Side-chain swaps in a nanobody against a GatB/YqeY domain protein

The surface this nanobody covers, on a bacterial GatB/YqeY domain-containing protein, is mostly helical. Exposed methionines and leucines lie among charged arginine, lysine and glutamate side chains.

Target sequence: MGLKERLQEDLKAAMRAGDEPRKTAIRMALLAIRMAEVEAARPLSEDEILRVLQNEVKRRRETLEELERANRPDRLMAERAELEALLAYLPQPLTREEIEAMAREVIAEIGATSPAQLGEVMKRLMPRVRGRADGREVQEIVRRLLTEAAS

Starting nanobody: QVQLVETGGGLVQAGGSLRLSCAASGNISSFDELGWYRQAPGKQRELVAAIILSGRTLYADSVQGRFTISRDNAKNAVYLQMNSLTPEDTAVYFCNAYRADDDDPRVTSDYWGQGTQVTVSS

The two are predicted to dock like this:
Amino acid sequence: MGLKERLQEDLKAAMRAGDEPRKTAIRMALLAIRMAEVEAARPLSEDEILRVLQNEVKRRRETLEELERANRPDRLMAERAELEALLAYLPQPLTREEIEAMAREVIAEIGATSPAQLGEVMKRLMPRVRGRADGREVQEIVRRLLTEAAS
Amino acid sequence: QVQLVETGGGLVQAGGSLRLSCAASGNISSFDELGWYRQAPGKQRELVAAIILSGRTLYADSVQGRFTISRDNAKNAVYLQMNSLTPEDTAVYFCNAYRADDDDPRVTSDYWGQGTQVTVSS
């Protein structure tokens, strides 16, 4: 089940439960997806949907910072609840083991055999780990694996 | 069925302002989303601004900070205040009302106005 379909199903549950922060967060997420789909004139890919949701999280964090500075506890509570509901749809950070497995897949796909190909592997791998892994950690893992392949 | 009629379009110089109004024949509080779309010649229609039942709003990046959507349920009207207009804002602007079915949110209804022309001269 893709992210858009999950949001749609969860909206049904939130409506039945009367969960207003969750309803609002899901409706805003689906609206942001719809805006991007209209501009693209096609359905969004899963990566594009994830990016839309990440942008929504960023906007809401900025709003929270503004509300904290303005000392608006009434608005602050609602905005936090909505942000928490939206965060449930973002993927968890990858473990080191998961990053290593994905790196081995890309190395195999490219046929990379030496550390000289680090940049090539990183260009292919980074889009797959976007938002779920630290780029420096990914680079360390790839360099280690390429050094192993060279021996 | 709901009918939507836009007014307030016209010719304006760059840097100017316009306020679009959308009068609805039915109860706008029954819709999940109310919005403004625009379409320039040779381009795809794009969502400009939307407001959901809770009052939360969403804007296209190109209009953020310059445009404001609002609604007045008592008057059955939706508004778009457009400030700091540029020639890139030239388009036909459409009012939209959108409802997702309560039992299946994938089943949707859209209602559209005929559109009002906005032309921004340099």

Every structure and every effect on binding here is computed, not measured. Numbering runs sequentially along each chain and follows no antibody scheme. Each candidate is made from and compared with the template, the best design so far. Swapped residues always belong to the binder, and the residues they contact belong to the target.

1. Problem: In CDR3, Tyr98 rests against target Arg34, while Ala100 makes no lasting contact. Are arginine in place of Tyr98 and isoleucine in place of Ala100 expected to increase affinity? Solution: Yes, a large increase is expected, and this candidate becomes the template. Arg98 lies against Arg34 despite their like charges, and Ile100 finds no steady partner, so the contacts do not explain the gain.

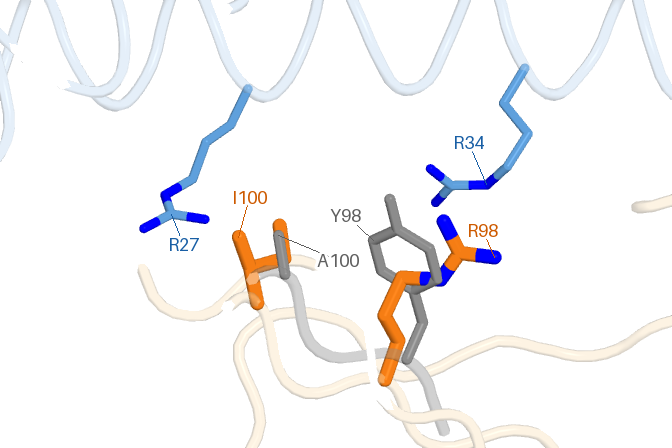
Arginine in place of Tyr98 and isoleucine in place of Ala100 near target Arg27 and Arg34, with old side chains gray, new ones orange and target residues blue. The close-ups each come from a single predicted structure, whose polar contacts are dashed; some don't hold up in repeat predictions, and the text doesn't count them.

2. Problem: Asp32 pairs with target Arg27, Ala50 touches Leu31, and Arg56 bridges to Glu79 and Glu82. Do tyrosine in place of both Asp32 and Ala50, and valine in place of Arg56, sacrifice binding strength? Solution: Yes, much predicted strength is sacrificed. No reliable binding arrangement emerges, perhaps because salt bridges vanish while a bulky ring crowds position 50.

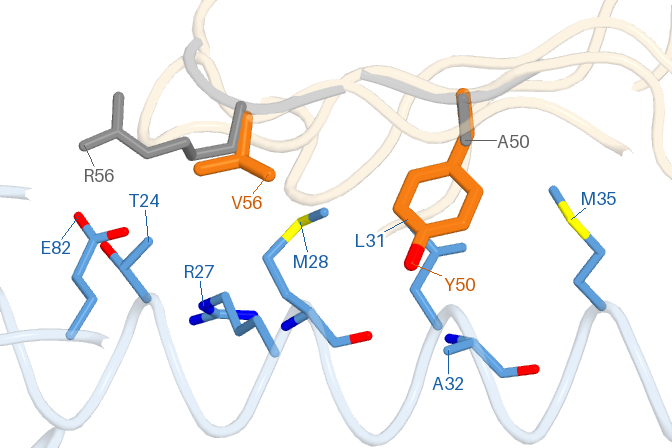
Valine in place of Arg56 and tyrosine in place of Ala50, overlaid on the template's pose near target Met28, Leu31 and Glu82.

3. Problem: Arg98 lies against target Arg34, and Ile100 has no steady partner. With glutamate in place of Arg98 and alanine in place of Ile100, would the binder hold on more firmly? Solution: No, less firmly, by prediction. Glu98 forms a salt bridge with Arg34, but matching charges apparently cannot offset the other effects of these swaps.

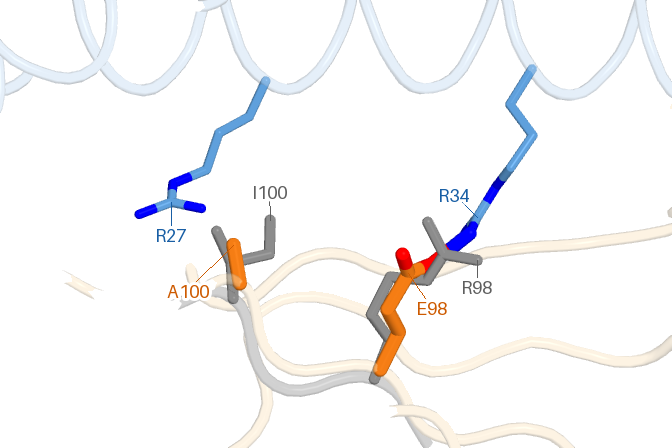
Glutamate in place of Arg98 and alanine in place of Ile100, near target Arg27 and Arg34.

4. Problem: Ala50 touches target Leu31, Arg98 meets Arg34, and Arg106 hydrogen-bonds to Gln8. Are leucine in place of Ala50, tyrosine in place of Arg98 and proline in place of Arg106 expected to increase affinity? Solution: No; a large decrease is expected. The binder sits differently, with Pro106 against Leu11, Lys12 and Met15, and Leu50 only grazing Met35. The original fit may not accommodate this combination.

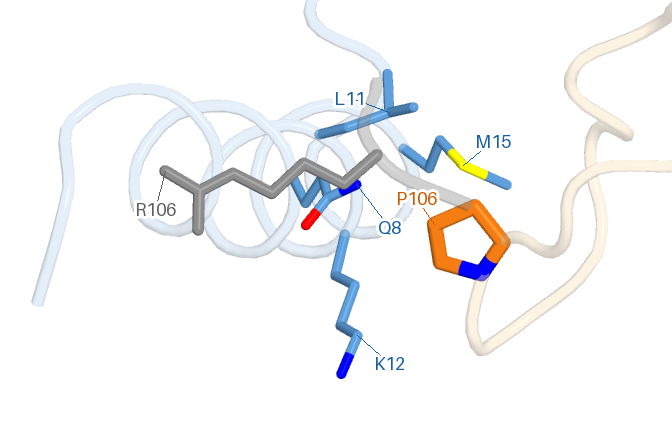
Proline in place of Arg106 near target Leu11, Lys12 and Met15, with the template overlaid on the new pose.

5. Problem: Glu33 in CDR1 pairs with target Arg34, and Asp102 in CDR3 grazes Met15. Do tyrosine in place of Glu33 and arginine in place of Asp102 sacrifice binding strength? Solution: Yes, predicted strength falls sharply. The binder cannot be placed with confidence. Removing two acids and adding a positive charge plausibly suits this arginine-bearing surface poorly.

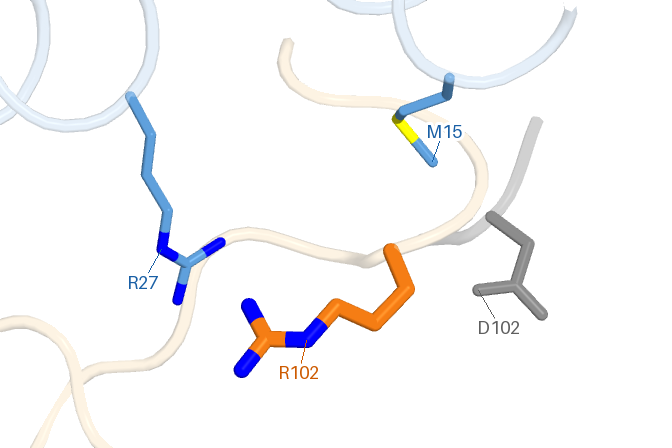
Arginine in place of Asp102, with target Met15 and Arg27.

6. Problem: Leu34 has no steady contact, Arg98 adjoins target Arg34, and Asp101 grazes Met15. With methionine in place of Leu34, histidine in place of Arg98 and asparagine in place of Asp101, would the binder hold on more firmly? Solution: Yes, a firmer hold is predicted, and this candidate becomes the template. His98 keeps the contact with Arg34, probably with less repulsion, and binder Ile100 now reaches Leu11. Met34 and Asn101 lack steady contacts but could contribute indirectly.

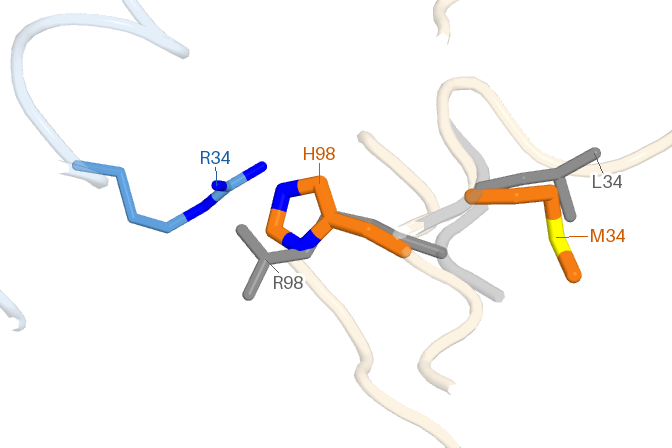
Histidine in place of Arg98 and methionine in place of Leu34, with target Arg34.

7. Problem: Asp103 makes a backbone hydrogen bond to target Lys12, and Pro105 rests on Gln8 and Lys12. Are serine in place of Asp103 and lysine in place of Pro105 expected to increase affinity? Solution: No; a large decrease is expected. Neither new residue holds a contact, and binder Arg106 loses Gln8 and Glu9. The rigid proline may help keep CDR3 against this helix.

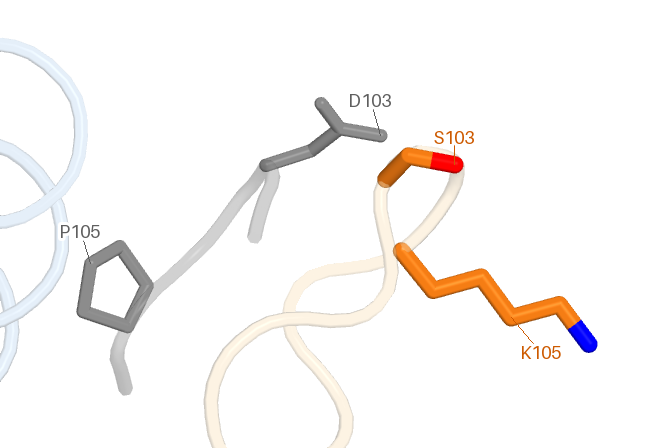
Lysine in place of Pro105 and serine in place of Asp103, with the template overlaid on the new pose.

8. Problem: Glu33 pairs with target Arg34, while Leu58 in CDR2 nestles among Met28, Leu31, Ala32, Met35 and Arg59. Do aspartate in place of Glu33 and tryptophan in place of Leu58 sacrifice binding strength? Solution: Yes, the computed loss is large. Asp33 keeps the salt bridge. Trp58 gains a hydrogen bond to Glu56 but loses Ala32, suggesting that its broad ring fits this hydrophobic patch less well.

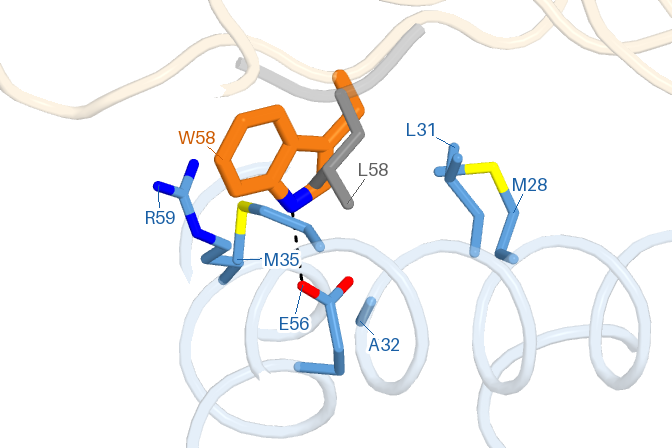
Tryptophan in place of Leu58, near target Met28, Ala32, Met35 and Glu56.

9. Problem: Thr57 grazes target Met28, and Asp102 rests on Met15. With lysine in place of Thr57 and glutamate in place of Asp102, would the binder hold on more firmly? Solution: No, it is predicted to hold about as firmly as before, and the template stays. Both contacts persist. Binder Arg106 loses its salt bridge with Glu9, which hints that this bridge is dispensable.

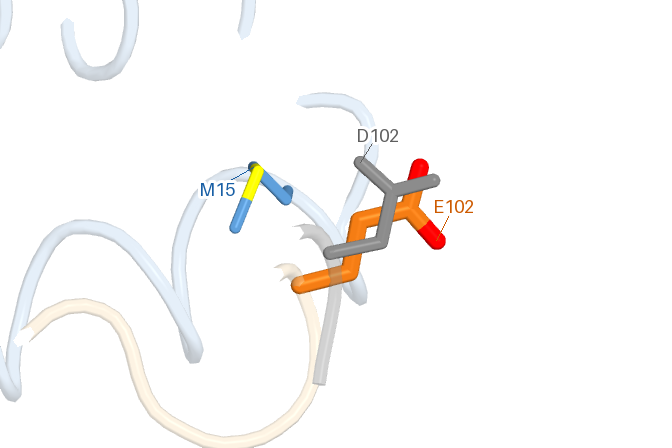
Glutamate in place of Asp102, beside target Met15.

10. Problem: Thr57 and Tyr59 brush target Met28 and Met35 respectively, flanking Leu58 on the hydrophobic patch. Are aspartate in place of Thr57, phenylalanine in place of Leu58 and leucine in place of Tyr59 expected to increase affinity? Solution: No; a steep decrease is expected. Phe58 retains only Leu31 and Met35, and Leu59 has no steady partner. Poorer packing is a likely cause, though no swap is isolated.

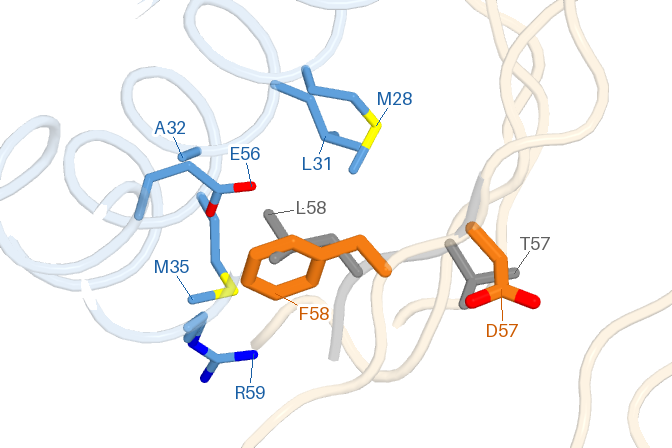
Phenylalanine in place of Leu58 and aspartate in place of Thr57, near target Met28, Leu31 and Met35.

11. Problem: Ser54 grazes target Thr24, Leu58 covers the hydrophobic patch, and Arg106 meets Gln8 and Glu9. Do alanine in place of Ser54, glycine in place of Leu58 and isoleucine in place of Arg106 sacrifice binding strength? Solution: Yes, predicted strength is sacrificed. Ile106 keeps Gln8 but cannot form a salt bridge. Gly58, having no side chain, only skims the patch and probably leaves it underfilled.

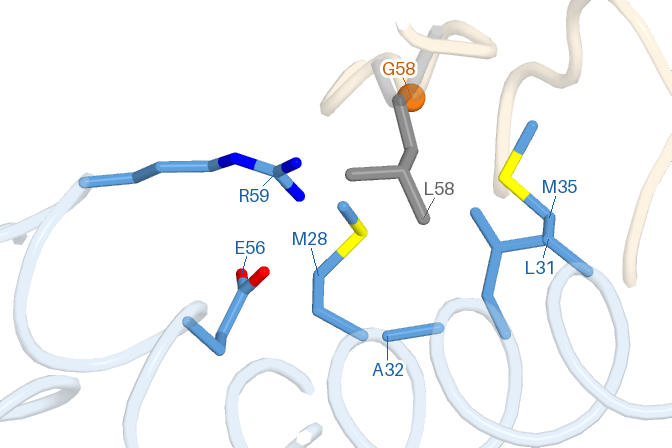
Glycine in place of Leu58, near target Met28, Leu31 and Met35.

12. Problem: Ser54 brushes target Thr24, and His98 leans on Arg34. With histidine in place of Ser54 and aspartate in place of His98, would the binder hold on more firmly? Solution: No, far less firmly, as modelled. His54 grazes Glu20 and Asp98 pairs with Arg34, but binder Leu58, Ile100 and Asp103 lose their links to Met28, Leu11 and Lys12 respectively. These losses may outweigh the new salt bridge.

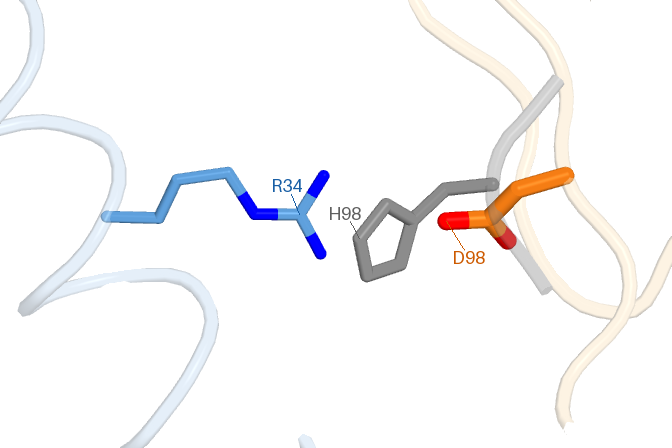
Aspartate in place of His98, beside target Arg34.

13. Problem: Glu33 pairs with target Arg34, Ile52 touches Thr24 and Met28, and Asp102 meets Met15. Are aspartate in place of Glu33, threonine in place of Ile52 and glutamate in place of Asp102 expected to increase affinity? Solution: No; essentially no change is expected, and the template stays. Both acids keep their partners, and Thr52 still reaches Met28. This tolerance of Asp33 points to tryptophan as the likely liability in candidate 8.

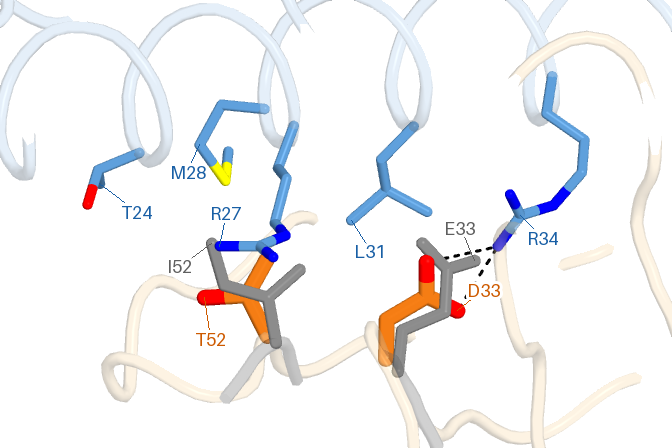
Threonine in place of Ile52 and aspartate in place of Glu33, near target Thr24, Met28 and Arg34.

14. Problem: Arg56 lies on target Met28 and bridges to Glu79 and Glu82, Thr57 grazes Met28, and Arg106 meets Gln8 and Glu9. Do valine in place of Arg56, methionine in place of Thr57 and lysine in place of Arg106 sacrifice binding strength? Solution: Yes, a large loss is predicted. Lys106 keeps both partners, while Met57 has none. Val56 still touches Met28 but cannot pair with the glutamates, which is probably the main cost.

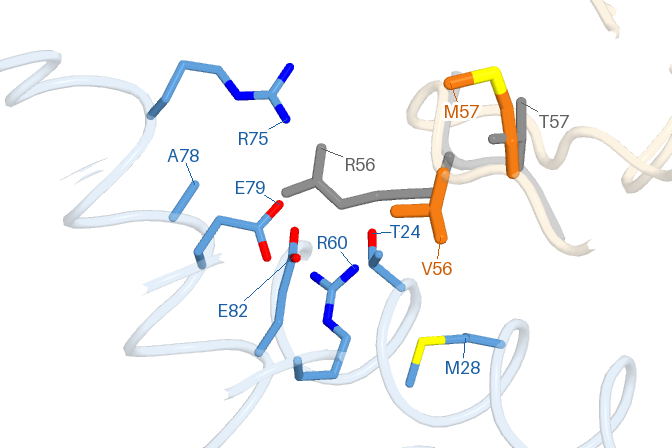
Valine in place of Arg56 and methionine in place of Thr57, near target Met28, Glu79 and Glu82.

15. Problem: Leu58 fills the hydrophobic patch, Asp102 touches target Met15, and Arg106 meets Gln8 and Glu9. With threonine in place of Leu58, asparagine in place of Asp102 and proline in place of Arg106, would the binder hold on more firmly? Solution: No, a much weaker hold is predicted. The smaller, polar Thr58 keeps only Leu31, and Pro106 settles on Gln8, Glu9 and Lys12 as binder Pro105 loses its contacts. Both loops may fit less well.

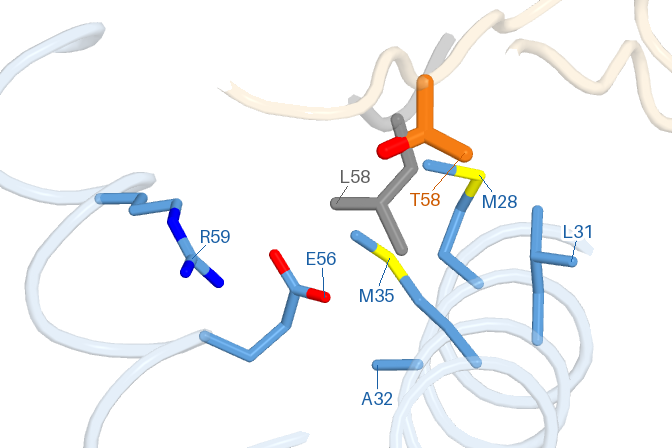
Threonine in place of Leu58, near target Met28, Leu31 and Met35.

16. Problem: Arg56 pairs with target Glu79 and Glu82 but sits near the like charges of Arg60 and Arg75, and Asp102 touches Met15. Are tryptophan in place of Arg56 and serine in place of Asp102 expected to increase affinity? Solution: No; a large decrease is expected. Trp56 lies against Thr24, Met28 and Arg60 and hydrogen-bonds to Glu82, while Ser102 only brushes Lys12 and Met15. Added packing seems a poor substitute for the salt bridges.

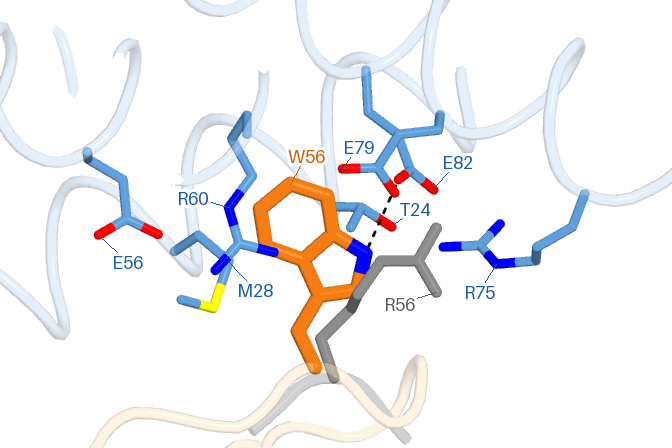
Tryptophan in place of Arg56, near target Met28, Arg60, Glu79 and Glu82.

17. Problem: Asp32 pairs with target Arg27, Glu33 with Arg34, and Arg56 with Glu79 and Glu82. Do proline in place of Asp32, leucine in place of Glu33 and threonine in place of Arg56 sacrifice binding strength? Solution: Yes, computed strength drops greatly. The binder shifts, with Leu33 against Leu31, Arg34 and Met35, and Thr56 hydrogen-bonded to Glu56 and Arg59. The lost charge pairs probably help position it.

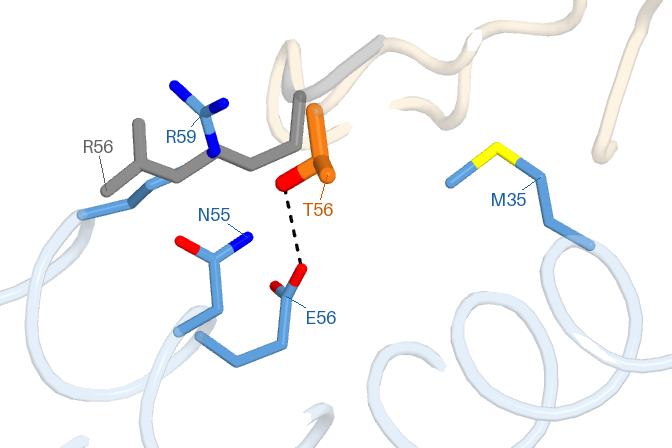
Threonine in place of Arg56 near target Met35, Glu56 and Arg59, with the template overlaid on the new pose.

18. Problem: His98 touches target Arg34, Ile100 rests on Leu11, and Arg106 meets Gln8 and Glu9. With tyrosine in place of both His98 and Arg106, and alanine in place of Ile100, would the binder hold on more firmly? Solution: No, far less firmly, by prediction. Tyr106 touches Lys12, but Tyr98 and Ala100 make no lasting contact, suggesting that CDR3 loses much of its grip.

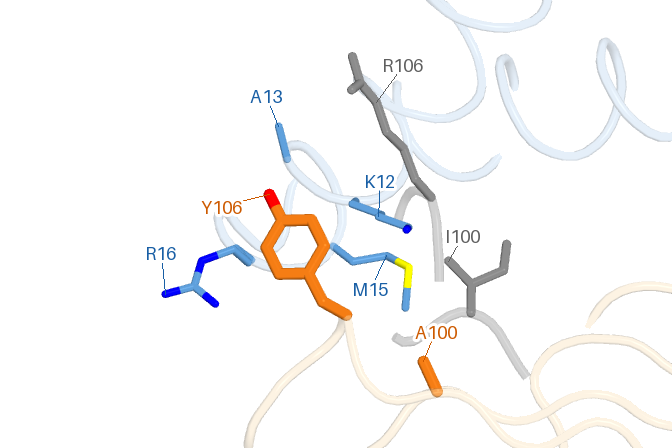
Tyrosine in place of Arg106 and alanine in place of Ile100 near target Lys12 and Met15, with the template overlaid on the new pose.

The best design overall is candidate 6, which differs from the start by Met34, His98, Ile100 and Asn101. Its interface is modelled with confidence, and its predicted binding is far better than the starting nanobody's.

Final sequence: QVQLVETGGGLVQAGGSLRLSCAASGNISSFDEMGWYRQAPGKQRELVAAIILSGRTLYADSVQGRFTISRDNAKNAVYLQMNSLTPEDTAVYFCNAHRINDDDPRVTSDYWGQGTQVTVSS

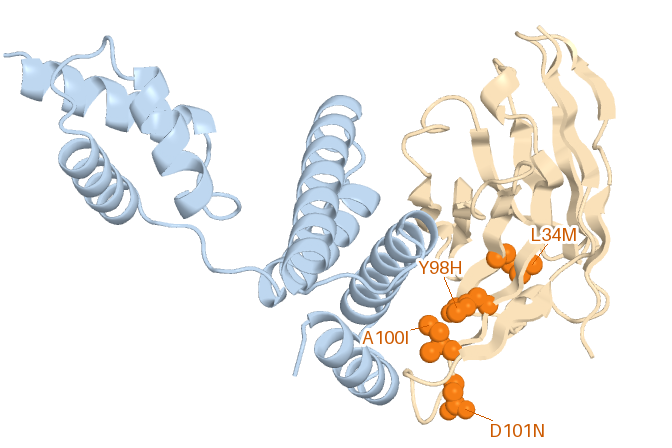
The final complex, with the target pale blue, the binder pale orange and side chains that differ from the start as orange spheres.

Against this target, the predictions favor a snug hydrophobic center bordered by charge pairs. In CDR2, that means leucine at 58 on the patch around target Met28, Leu31 and Met35, and arginine at 56 reaching Glu79 and Glu82. In CDR1, it means acids at 32 and 33 facing target Arg27 and Arg34, with either acid apparently serving at 33. In CDR3, the favored combination puts His98 on target Arg34, hydrophobic Ile100 on Leu11, and Asp103 and Pro105 against Lys12.

The predictions disfavor aromatic or small residues at binder position 58, uncharged ones at 32, 33 and 56, and acids at 98, despite the salt bridge those acids form. Because every candidate combines swaps, each of these preferences is an inference.